The target was a fragment of mouse alpha-1 syntrophin (residues 77–171), with the sequence: GSLQRRRVTVRKADAGGLGISIKGGRENKMPILISKIFKGLAADQTEALFVGDAILSVNGEDLSSATHDEAVQALKKTGKEVVLEVKYMK

The starting binder was an antibody Fv, with the sequences: VH: QVQLVQSGAEVKKPGSSVKVSCKASGGSSSSAVFSWVRQAPGQGLEWMGSIPLFPGRTNYAQKFQGRVTITADESTSTAYMELSSLRSEDTAVYYCARKYGALPYHWGQGTLVTVSS VL: DIQMTQSPSSVSASVGDRVTITCRASQGIYNFLNWYQQKPGKAPKLLIYAASRLQSGVPSRFSGSGSGTDFTLTISSLQPEDFATYYCQQGGSPSTFGQGTKVEIK

Predicted structure:
Amino acid sequence: GSLQRRRVTVRKADAGGLGISIKGGRENKMPILISKIFKGLAADQTEALFVGDAILSVNGEDLSSATHDEAVQALKKTGKEVVLEVKYMK
Amino acid sequence: QVQLVQSGAEVKKPGSSVKVSCKASGGSSSSAVFSWVRQAPGQGLEWMGSIPLFPGRTNYAQKFQGRVTITADESTSTAYMELSSLRSEDTAVYYCARKYGALPYHWGQGTLVTVSS
Amino acid sequence: DIQMTQSPSSVSASVGDRVTITCRASQGIYNFLNWYQQKPGKAPKLLIYAASRLQSGVPSRFSGSGSGTDFTLTISSLQPEDFATYYCQQGGSPSTFGQGTKVEIK
């Protein structure tokens, strides 16, 4: 029984990333979780991403078994428009 | 194409409540966010609040906190806005709008609510 | 809440004129600024998003610029269908609109 998966499109600012922090990863026996959403930045602007969301994929790239570093790299290599697949874990 | 259809115009007495519905058809998504914006006659646009279709956690403009209730029914892709303790200055066209993440809003046709004795 | 101040409140112009509308945010909002056109009795229509990106189907005579706190919408050569009211919007939560700028025929 999973909570519903969601696809959220995030459009980055000209000077900035997605505006999130992540925690967890395979080496920590945790999914990749959004740990912080920075007020006013791209993720916050969607109104559809929340602390505690597990990031399941980034632009179709599966992160369900990613290490923390793999997830960071996947998020860093994105362009200005990013599609996240997420699932709220609580 | 997403189309938003709002409930019909209403005439209300001061002190009562109104509930406006907004049903989305086509292009359904659980990541949708509904927003409510009103416009009094001859005035500008005023954002009232929003609700992500899931998990349904609302955000309200401070001006309306305590008087507005925004809800959504994911199974029918319908959002609702209820405004209580109506006054004459609440006479306005009430718009719903829906977006997916960073994409632009699609707007409903608007619902005229007239508050008069 | 972030306040959005538009100027001017109205402009009287002729077909072919260049029209410039400004919008100032009370604090930095990066490029998260939208511009809308609204005609009487109609819902607002998105023209520009992310400060400078033209929405699909919007004529190229419309352009947007700015970042941070100061933003501009420009209509390079006003057409008869452009007489309308224009609003800026910062897309945060809570979101806010400017008070509007009415573009009228001279």
């Amino acid at each position: 029984g999973s909570l519903q998966r969601r696809r959220v499109t995030v459009r980055k600012a000209d000077a900035g990333g997605l505006g999130i922090s992540i925690k967890g990863g395979r080496e920590n026996k945790m999914p990749i979780l959004i740990s912080k959403i920075f007020k006013g930045l791209a993720a916050d602007q969607t109104e559809a991403l929340f602390v505690g969301d597990a990031i399941l994929s980034v632009n179709g790239e599966d992160l369900s078994s990613a290490t923390h570093d793999e997830a960071v790299q996947a998020l860093k290599k994105t362009g200005k428009e990013v599609v996240l697949e997420v699932k709220y874990m609580k | 194409q997403v189309q938003l259809v709002q409930s019909g115009a209403e005439v209300k007495k001061p002190g009562s409540s109104v509930k406006v519905s907004c049903k989305a058809s086509g292009g359904s998504s659980s990541s949708a966010v509904f927003s409510w914006v009103r416009q009094a006659p001859g005035q500008g646009l005023e954002w009232m609040g929003s609700i992500p279709l899931f998990p349904g956690r609302t955000n309200y403009a401070q001006k309306f906190q305590g008087r507005v209730t925004i809800t959504a029914d994911e199974s029918t892709s319908t959002a609702y806005m209820e405004l209580s303790s109506l006054r004459s200055e609440d006479t306005a066209v009430y718009y719903c709008a829906r977006k997916y993440g960073a994409l632009p809003y699609h707007w409903g046709q608007g619902t005229l609510v007239t508050v008069s004795s | 809440d972030i306040q959005m101040t538009q100027s001017p409140s109205s402009v009287s112009a002729s077909v072919g004129d260049r029209v410039t509308i400004t919008c100032r945010a009370s604090q930095g909002i990066y490029n998260f600024l939208n511009w809308y056109q609204q005609k009487p009795g109609k819902a607002p229509k998105l023209l520009i998003y992310a400060a400078s990106r033209l929405q699909s189907g919007v004529p190229s005579r419309f352009s947007g610029s700015g970042s941070g706190t100061d933003f501009t919408l420009t209509i390079s050569s006003l057409q008869p269908e452009d007489f309308a009211t224009y609003y800026c919007q910062q897309g945060g939560s809570p979101s806010t609109f400017g008070q509007g700028t009415k573009v009228e025929i001279k």

Residues are numbered sequentially along each chain; binder residues carry the label VH or VL, and unlabelled residues belong to the target. The site comprised a strand running from Arg5 to Arg11, the loop at Ala13 and Asp14, a loop and helix stretch from Gly40 to Ala48, and nearby Phe50. Initially, CDR-H1 and CDR-H3 hydrogen-bonded to the strand's backbone, CDR-H2 lay against Phe50, the aromatic residues of CDR-L1 covered Ala13 and Leu41, and both chains met Glu47. All structures and outcomes reported here were computed, and none was tested experimentally. Each design was made from, and compared with, the best so far, termed the incumbent.

The substitution VL Asn31Tyr, in CDR-L1, underperformed the starting design in silico. The asparagine had only grazed Ala13 and Asp14, and with tyrosine the complex could not be placed with confidence. A large ring may fit poorly beside this target loop.

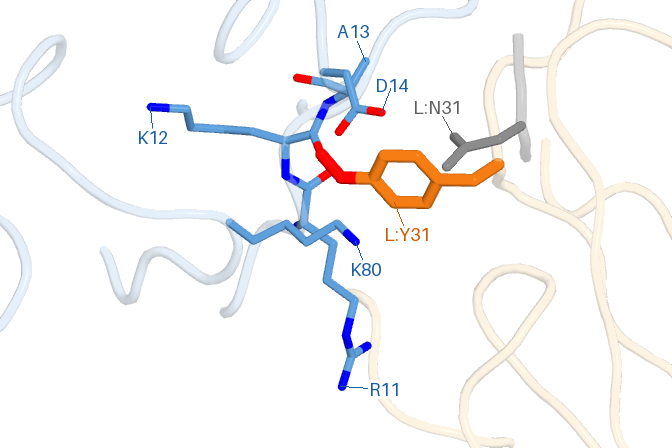
VL Asn31Tyr is shown near Ala13 and Asp14, with the old side chain in gray, the new one in orange and target residues in blue. In every panel, a dashed line is a polar contact in that particular model; only those that persist from model to model count as bonds in the text.

In CDR-H3, VH Gly101Tyr was predicted to be neutral. Glycine had made marginal contact with Val8, Thr9 and Thr46, whereas tyrosine rested against Thr9. Glu47 gained hydrogen bonds from VH Ser35 and VH Trp47, but the strand lost those from VH Ser30 and the backbone of VH Ala102 to Arg5 and Thr9. These changes may have cancelled, and the incumbent was kept.

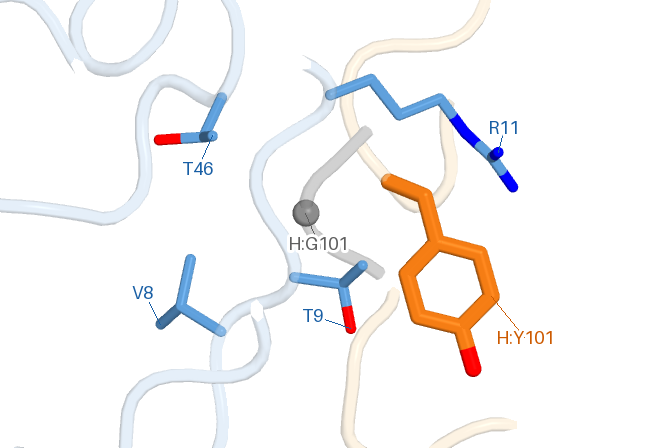
VH Gly101Tyr is shown with Val8, Thr9, Arg11 and Thr46.

VH Ser31Phe, in CDR-H1, was computed to be strongly unfavorable. Serine had hydrogen-bonded to the backbone of Arg7, and the variant had no reliable binding mode. Phenylalanine lacks a polar side-chain group and probably needed more room than the strand allowed.

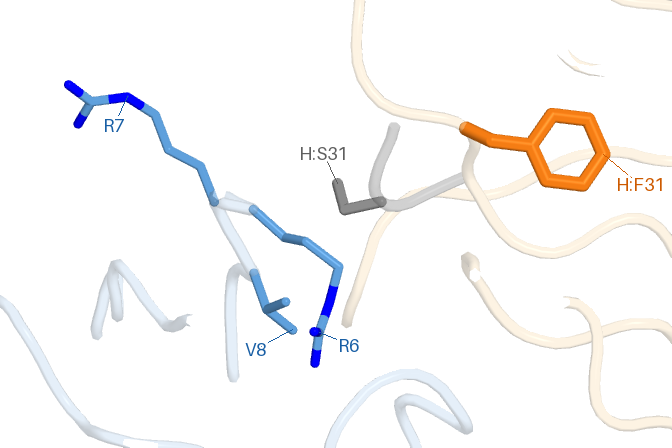
VH Ser31Phe, laid onto the earlier pose, is shown with Arg6, Arg7 and Val8.

The design carrying VH Ser50His, in CDR-H2, was inferior by the score. The serine had donated a hydrogen bond to Glu47, while histidine left the placement uncertain. Histidine can also donate, which suggests that size or geometry was the obstacle.

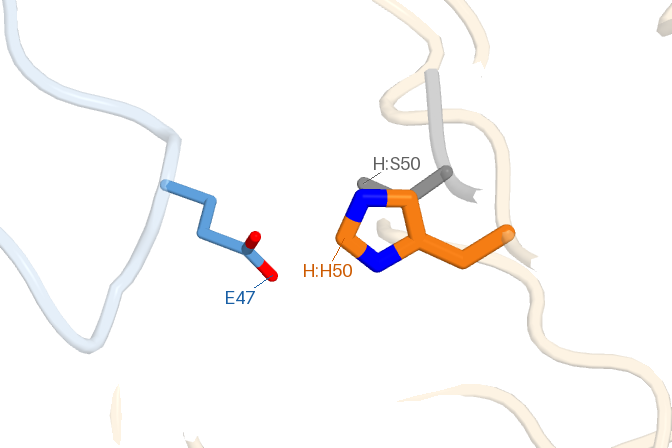
VH Ser50His is shown beside Glu47.

VH Ser31Asn performed on a par with the incumbent in silico and was not adopted. Asparagine preserved the hydrogen bond to the Arg7 backbone and added packing against that residue, although the neighboring bonds to Arg5 and Thr9 were lost. Taken with the phenylalanine result, this suggested that the position accepts small polar side chains.

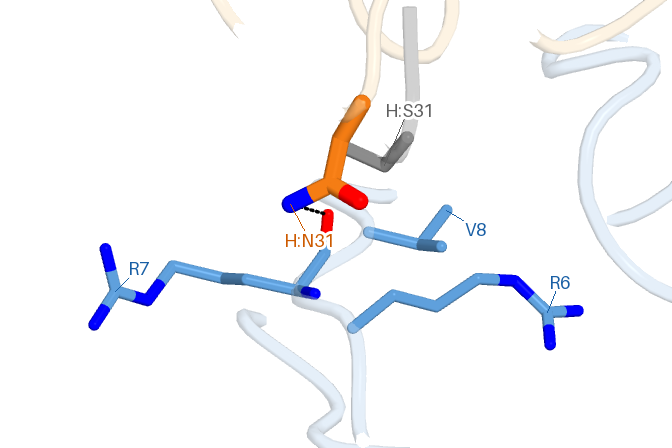
VH Ser31Asn is shown with Arg6, Arg7 and Val8.

Together, VL Tyr30Ile and VL Phe32His were predicted to be deleterious. Isoleucine retained the tyrosine's contacts with Ala13 and Leu41; histidine kept Leu41, Ala42 and Gln45 but lost Ala13. VH Ala102 also lost its contact with Val10 and its hydrogen bond to Arg11. The smaller side chains may have covered this mostly nonpolar patch less well, though their effects could not be separated.

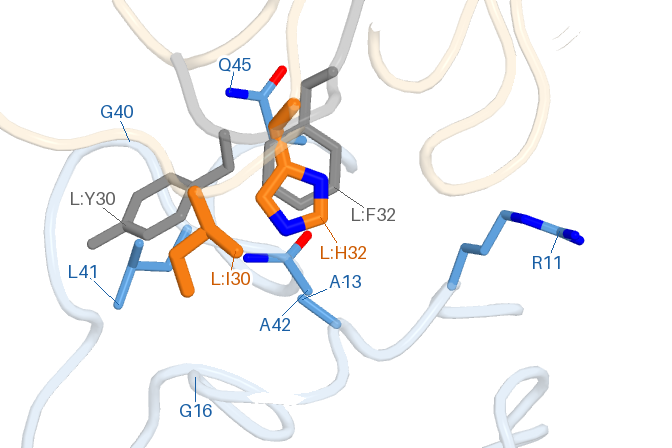
VL Tyr30Ile and VL Phe32His are shown with Ala13, Leu41, Ala42 and Gln45.

The combination of VH Arg57Leu in CDR-H2 and VH Ala102Ser in CDR-H3 outperformed the starting design in silico and became the incumbent. Leucine extended the arginine's packing on Phe50 to Tyr88. Serine kept the backbone pairing with Thr9 and, unlike alanine, could offer a side-chain hydrogen bond to the backbone of Arg11. Glu47 also gained bonds from VH Ser35 and VH Trp47. Neither substitution could be credited individually.

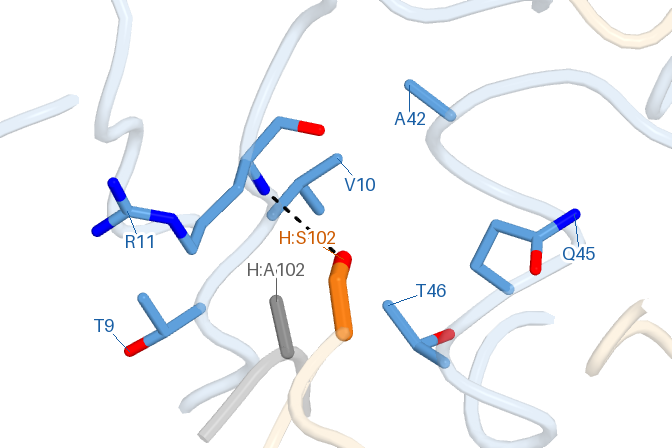
VH Ala102Ser is shown with Thr9, Val10 and Arg11.

VL Gly91His, in CDR-L3, was computed to be unfavorable. Glycine had bonded to Gln45 through its backbone, and histidine added packing and further hydrogen bonds to that residue. Meanwhile, VH Trp47 and VH Tyr105 lost contact with Glu47. The disturbance there may have outweighed the local gain, but the contacts did not clearly explain the result.

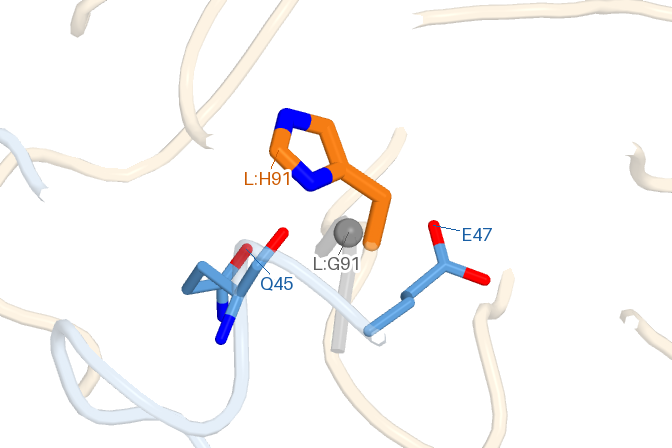
VL Gly91His is shown with Gln45 and Glu47.

A design combining VH Pro55Phe and VH Lys99Arg was far inferior by the score. The CDR-H2 proline had lain against Ser2 and Arg6, while the CDR-H3 lysine had bonded to the Gln45 backbone and formed a salt bridge with Glu47. No dependable pose remained. Arginine conserved the charge, but both replacements added bulk, and either could have been responsible.

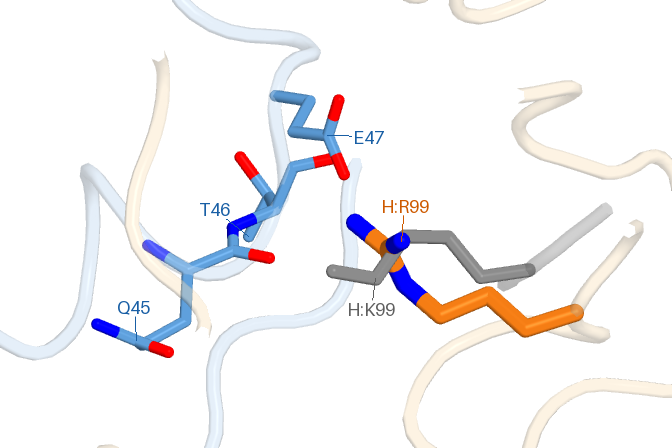
VH Lys99Arg, laid onto the earlier pose, is shown with Gln45, Thr46 and Glu47.

VL Ile29Val with VL Phe32His underperformed the incumbent in silico. Valine still touched Gly40, as isoleucine had, while histidine lost Lys12 from the phenylalanine's contacts. Hydrogen bonds from VL Gln27 to Lys39 and from VH Trp47 to Glu47 disappeared. This second setback involving VL His32 was consistent with a preference for phenylalanine, without isolating it.

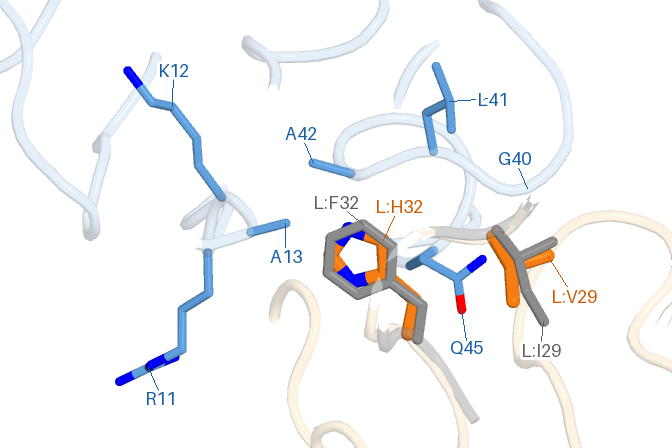
VL Ile29Val and VL Phe32His are shown with Lys12, Ala13, Gly40, Leu41 and Gln45.

On its own, VH Pro55Tyr was predicted to be highly deleterious. In place of the proline's packing on Ser2 and Arg6, there was no well-defined complex. Both designs with an aromatic residue here had thus fared badly, perhaps because proline's compact, rigid ring maintained the shape of CDR-H2.

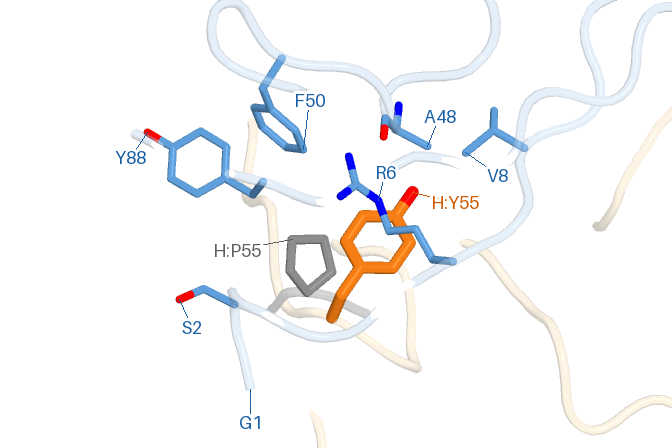
VH Pro55Tyr, laid onto the earlier pose, is shown with Ser2, Arg6, Phe50 and Tyr88.

The pair VL Tyr30Pro and VL Phe32Ile underperformed by a wide margin in silico. Tyrosine had covered Ala13, Ala15, Gly16 and Leu41, and phenylalanine had spanned from Lys12 to Gln45 across the same patch. Without either ring, the Fv could not be positioned reliably. Lost aromatic surface and a backbone constrained by proline were both plausible causes.

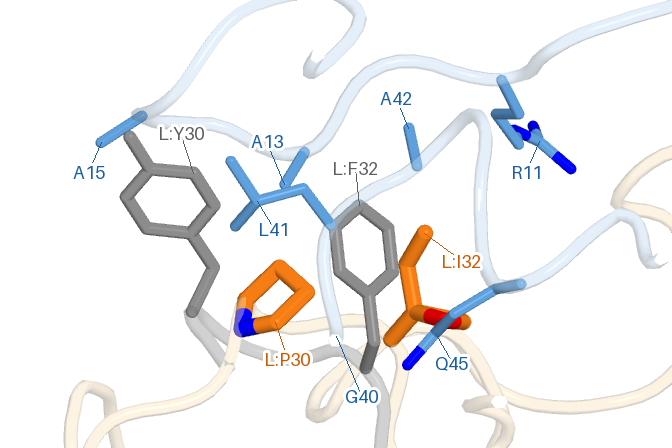
VL Tyr30Pro and VL Phe32Ile are shown with Ala13, Ala15, Leu41, Ala42 and Gln45.

In CDR-L3, VL Ser93Trp was computed to be markedly unfavorable. The serine's backbone had hydrogen-bonded to Lys39 and Asp44, and the variant gave no trustworthy pose. Such bonds require a close approach, which an indole ring may have prevented.

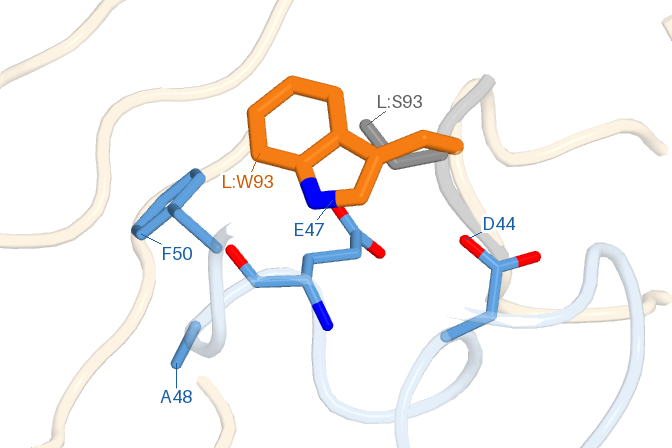
VL Ser93Trp is shown with Asp44, Glu47, Ala48 and Phe50.

On either side of that serine, VL Gly92Ser and VL Pro94Val were jointly much inferior by the score. The glycine had only brushed Asp44, Gln45 and Glu47, and the proline Lys39, yet the pose became uncertain. These light contacts explained little; the two residues may instead have set the loop's conformation.

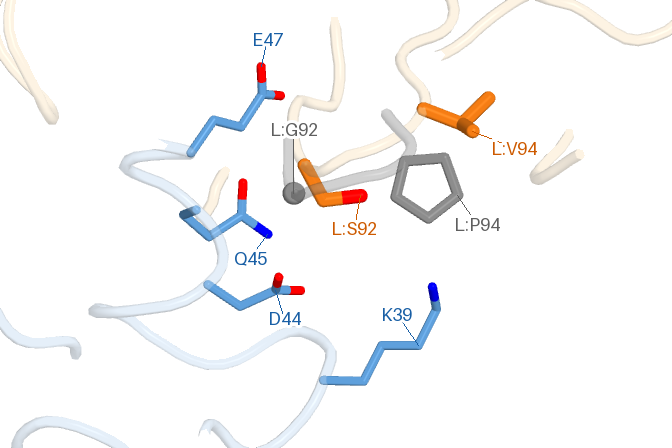
VL Gly92Ser and VL Pro94Val are shown with Lys39, Asp44, Gln45 and Glu47.

VH Ser30Thr, in CDR-H1, left the score essentially unchanged and was not retained. A glancing contact with Arg7 gave way to one with Arg6, as might be expected of a conservative change at a lightly engaged position.

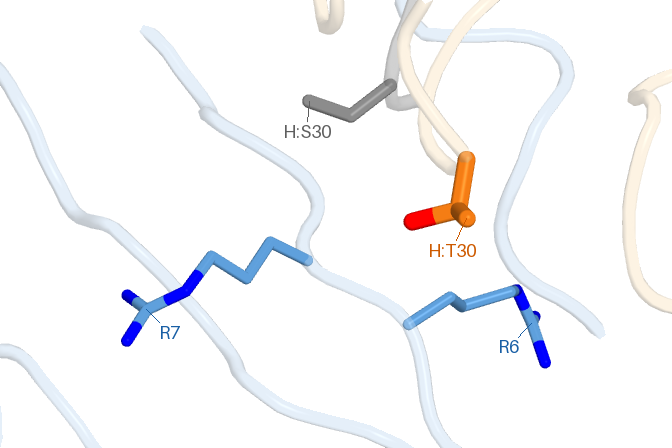
VH Ser30Thr is shown with Arg6 and Arg7.

The framework substitution VL Tyr49Gln was predicted to be beneficial and was carried forward. Neither side chain contacted the target consistently, so the effect was presumably indirect. VH Ser102 gained a hydrogen bond to the Thr9 backbone and packing on Val10, while Glu47 lost several contacts, including its salt bridge with VH Lys99. A closer fit along the strand may have more than compensated.

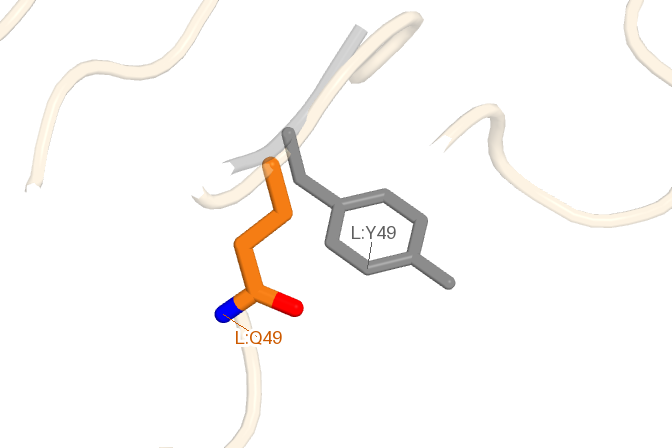
VL Tyr49Gln is shown, with no target residue close enough to be drawn.

The reversion VH Leu57Arg greatly outperformed the incumbent in silico and replaced it. Leucine had packed against Phe50 and Tyr88, whereas arginine now made no persistent target contact, and the pose shifted. VH Phe54 came to rest on Arg6 and Phe50, and VH Ser31 regained its bond to the Arg7 backbone, while VH Pro52 left Phe50. The gain probably arose from this rearrangement. Leucine's earlier success in a pair had therefore not shown that it was useful itself.

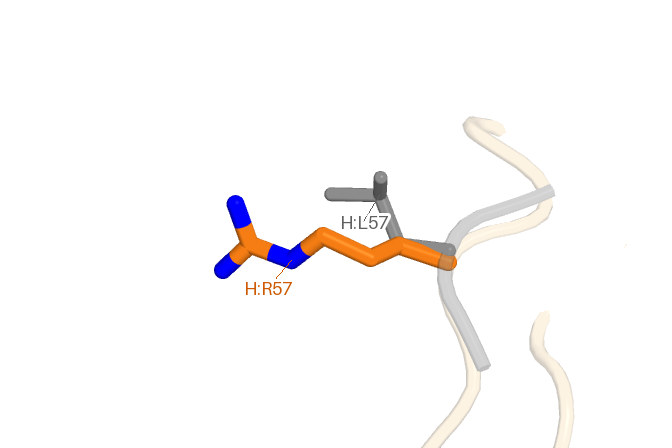
VH Leu57Arg is shown with the old binder laid onto the new pose and no target residue close enough to be drawn.

This design was the best overall, far superior by the score to the start, and had a confidently predicted interface. It differed from the start only by VH Ala102Ser and VL Tyr49Gln, the latter now hydrogen-bonded to Arg11. Its sequences were: VH: QVQLVQSGAEVKKPGSSVKVSCKASGGSSSSAVFSWVRQAPGQGLEWMGSIPLFPGRTNYAQKFQGRVTITADESTSTAYMELSSLRSEDTAVYYCARKYGSLPYHWGQGTLVTVSS VL: DIQMTQSPSSVSASVGDRVTITCRASQGIYNFLNWYQQKPGKAPKLLIQAASRLQSGVPSRFSGSGSGTDFTLTISSLQPEDFATYYCQQGGSPSTFGQGTKVEIK

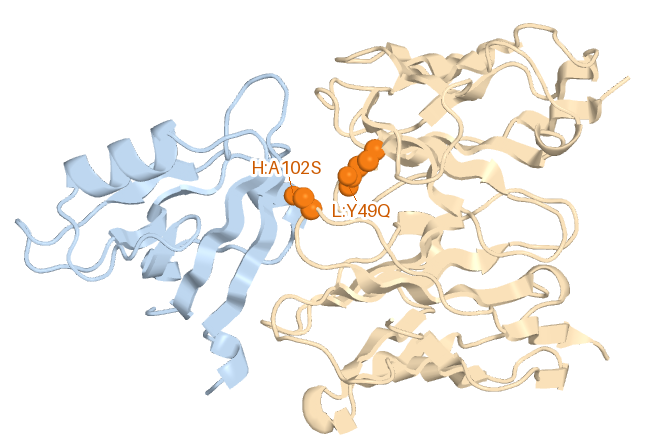
The final complex is shown with the target in pale blue, the binder in pale orange and the side chains that differ from the start as orange spheres.

The predictions favored a binder that met the target's strand with small polar residues: serines at VH 30, 31 and 102 bonded to the backbone at Arg5, Arg7 and Arg11, with backbone pairing at Thr9. They also favored aromatic cover on either side, from VH Phe54 over Arg6, Phe50 and Tyr88, and from VL Tyr30 and VL Phe32 over the patch around Leu41. Glu47 was served by compact hydrogen-bond donors, VH Ser50, VH Asn59 and VL Ser93, while VH Lys99 held the Gln45 backbone without needing a salt bridge. Polar side chains suited the periphery, with VL Asn31 at Asp14, glutamine preferred to tyrosine at VL 49, and arginine to leucine at VH 57.

The computed outcomes argued against large rings at VH 31, 50 and 55 and at VL 31, 91 and 93, although VH 101 tolerated one. On the evidence of paired substitutions, they also argued against removing the CDR-L1 aromatics or replacing the glycine and proline flanking VL Ser93. Added local contacts alone did not ensure a better prediction; preserving loop shape and close approach to the target appeared to matter more.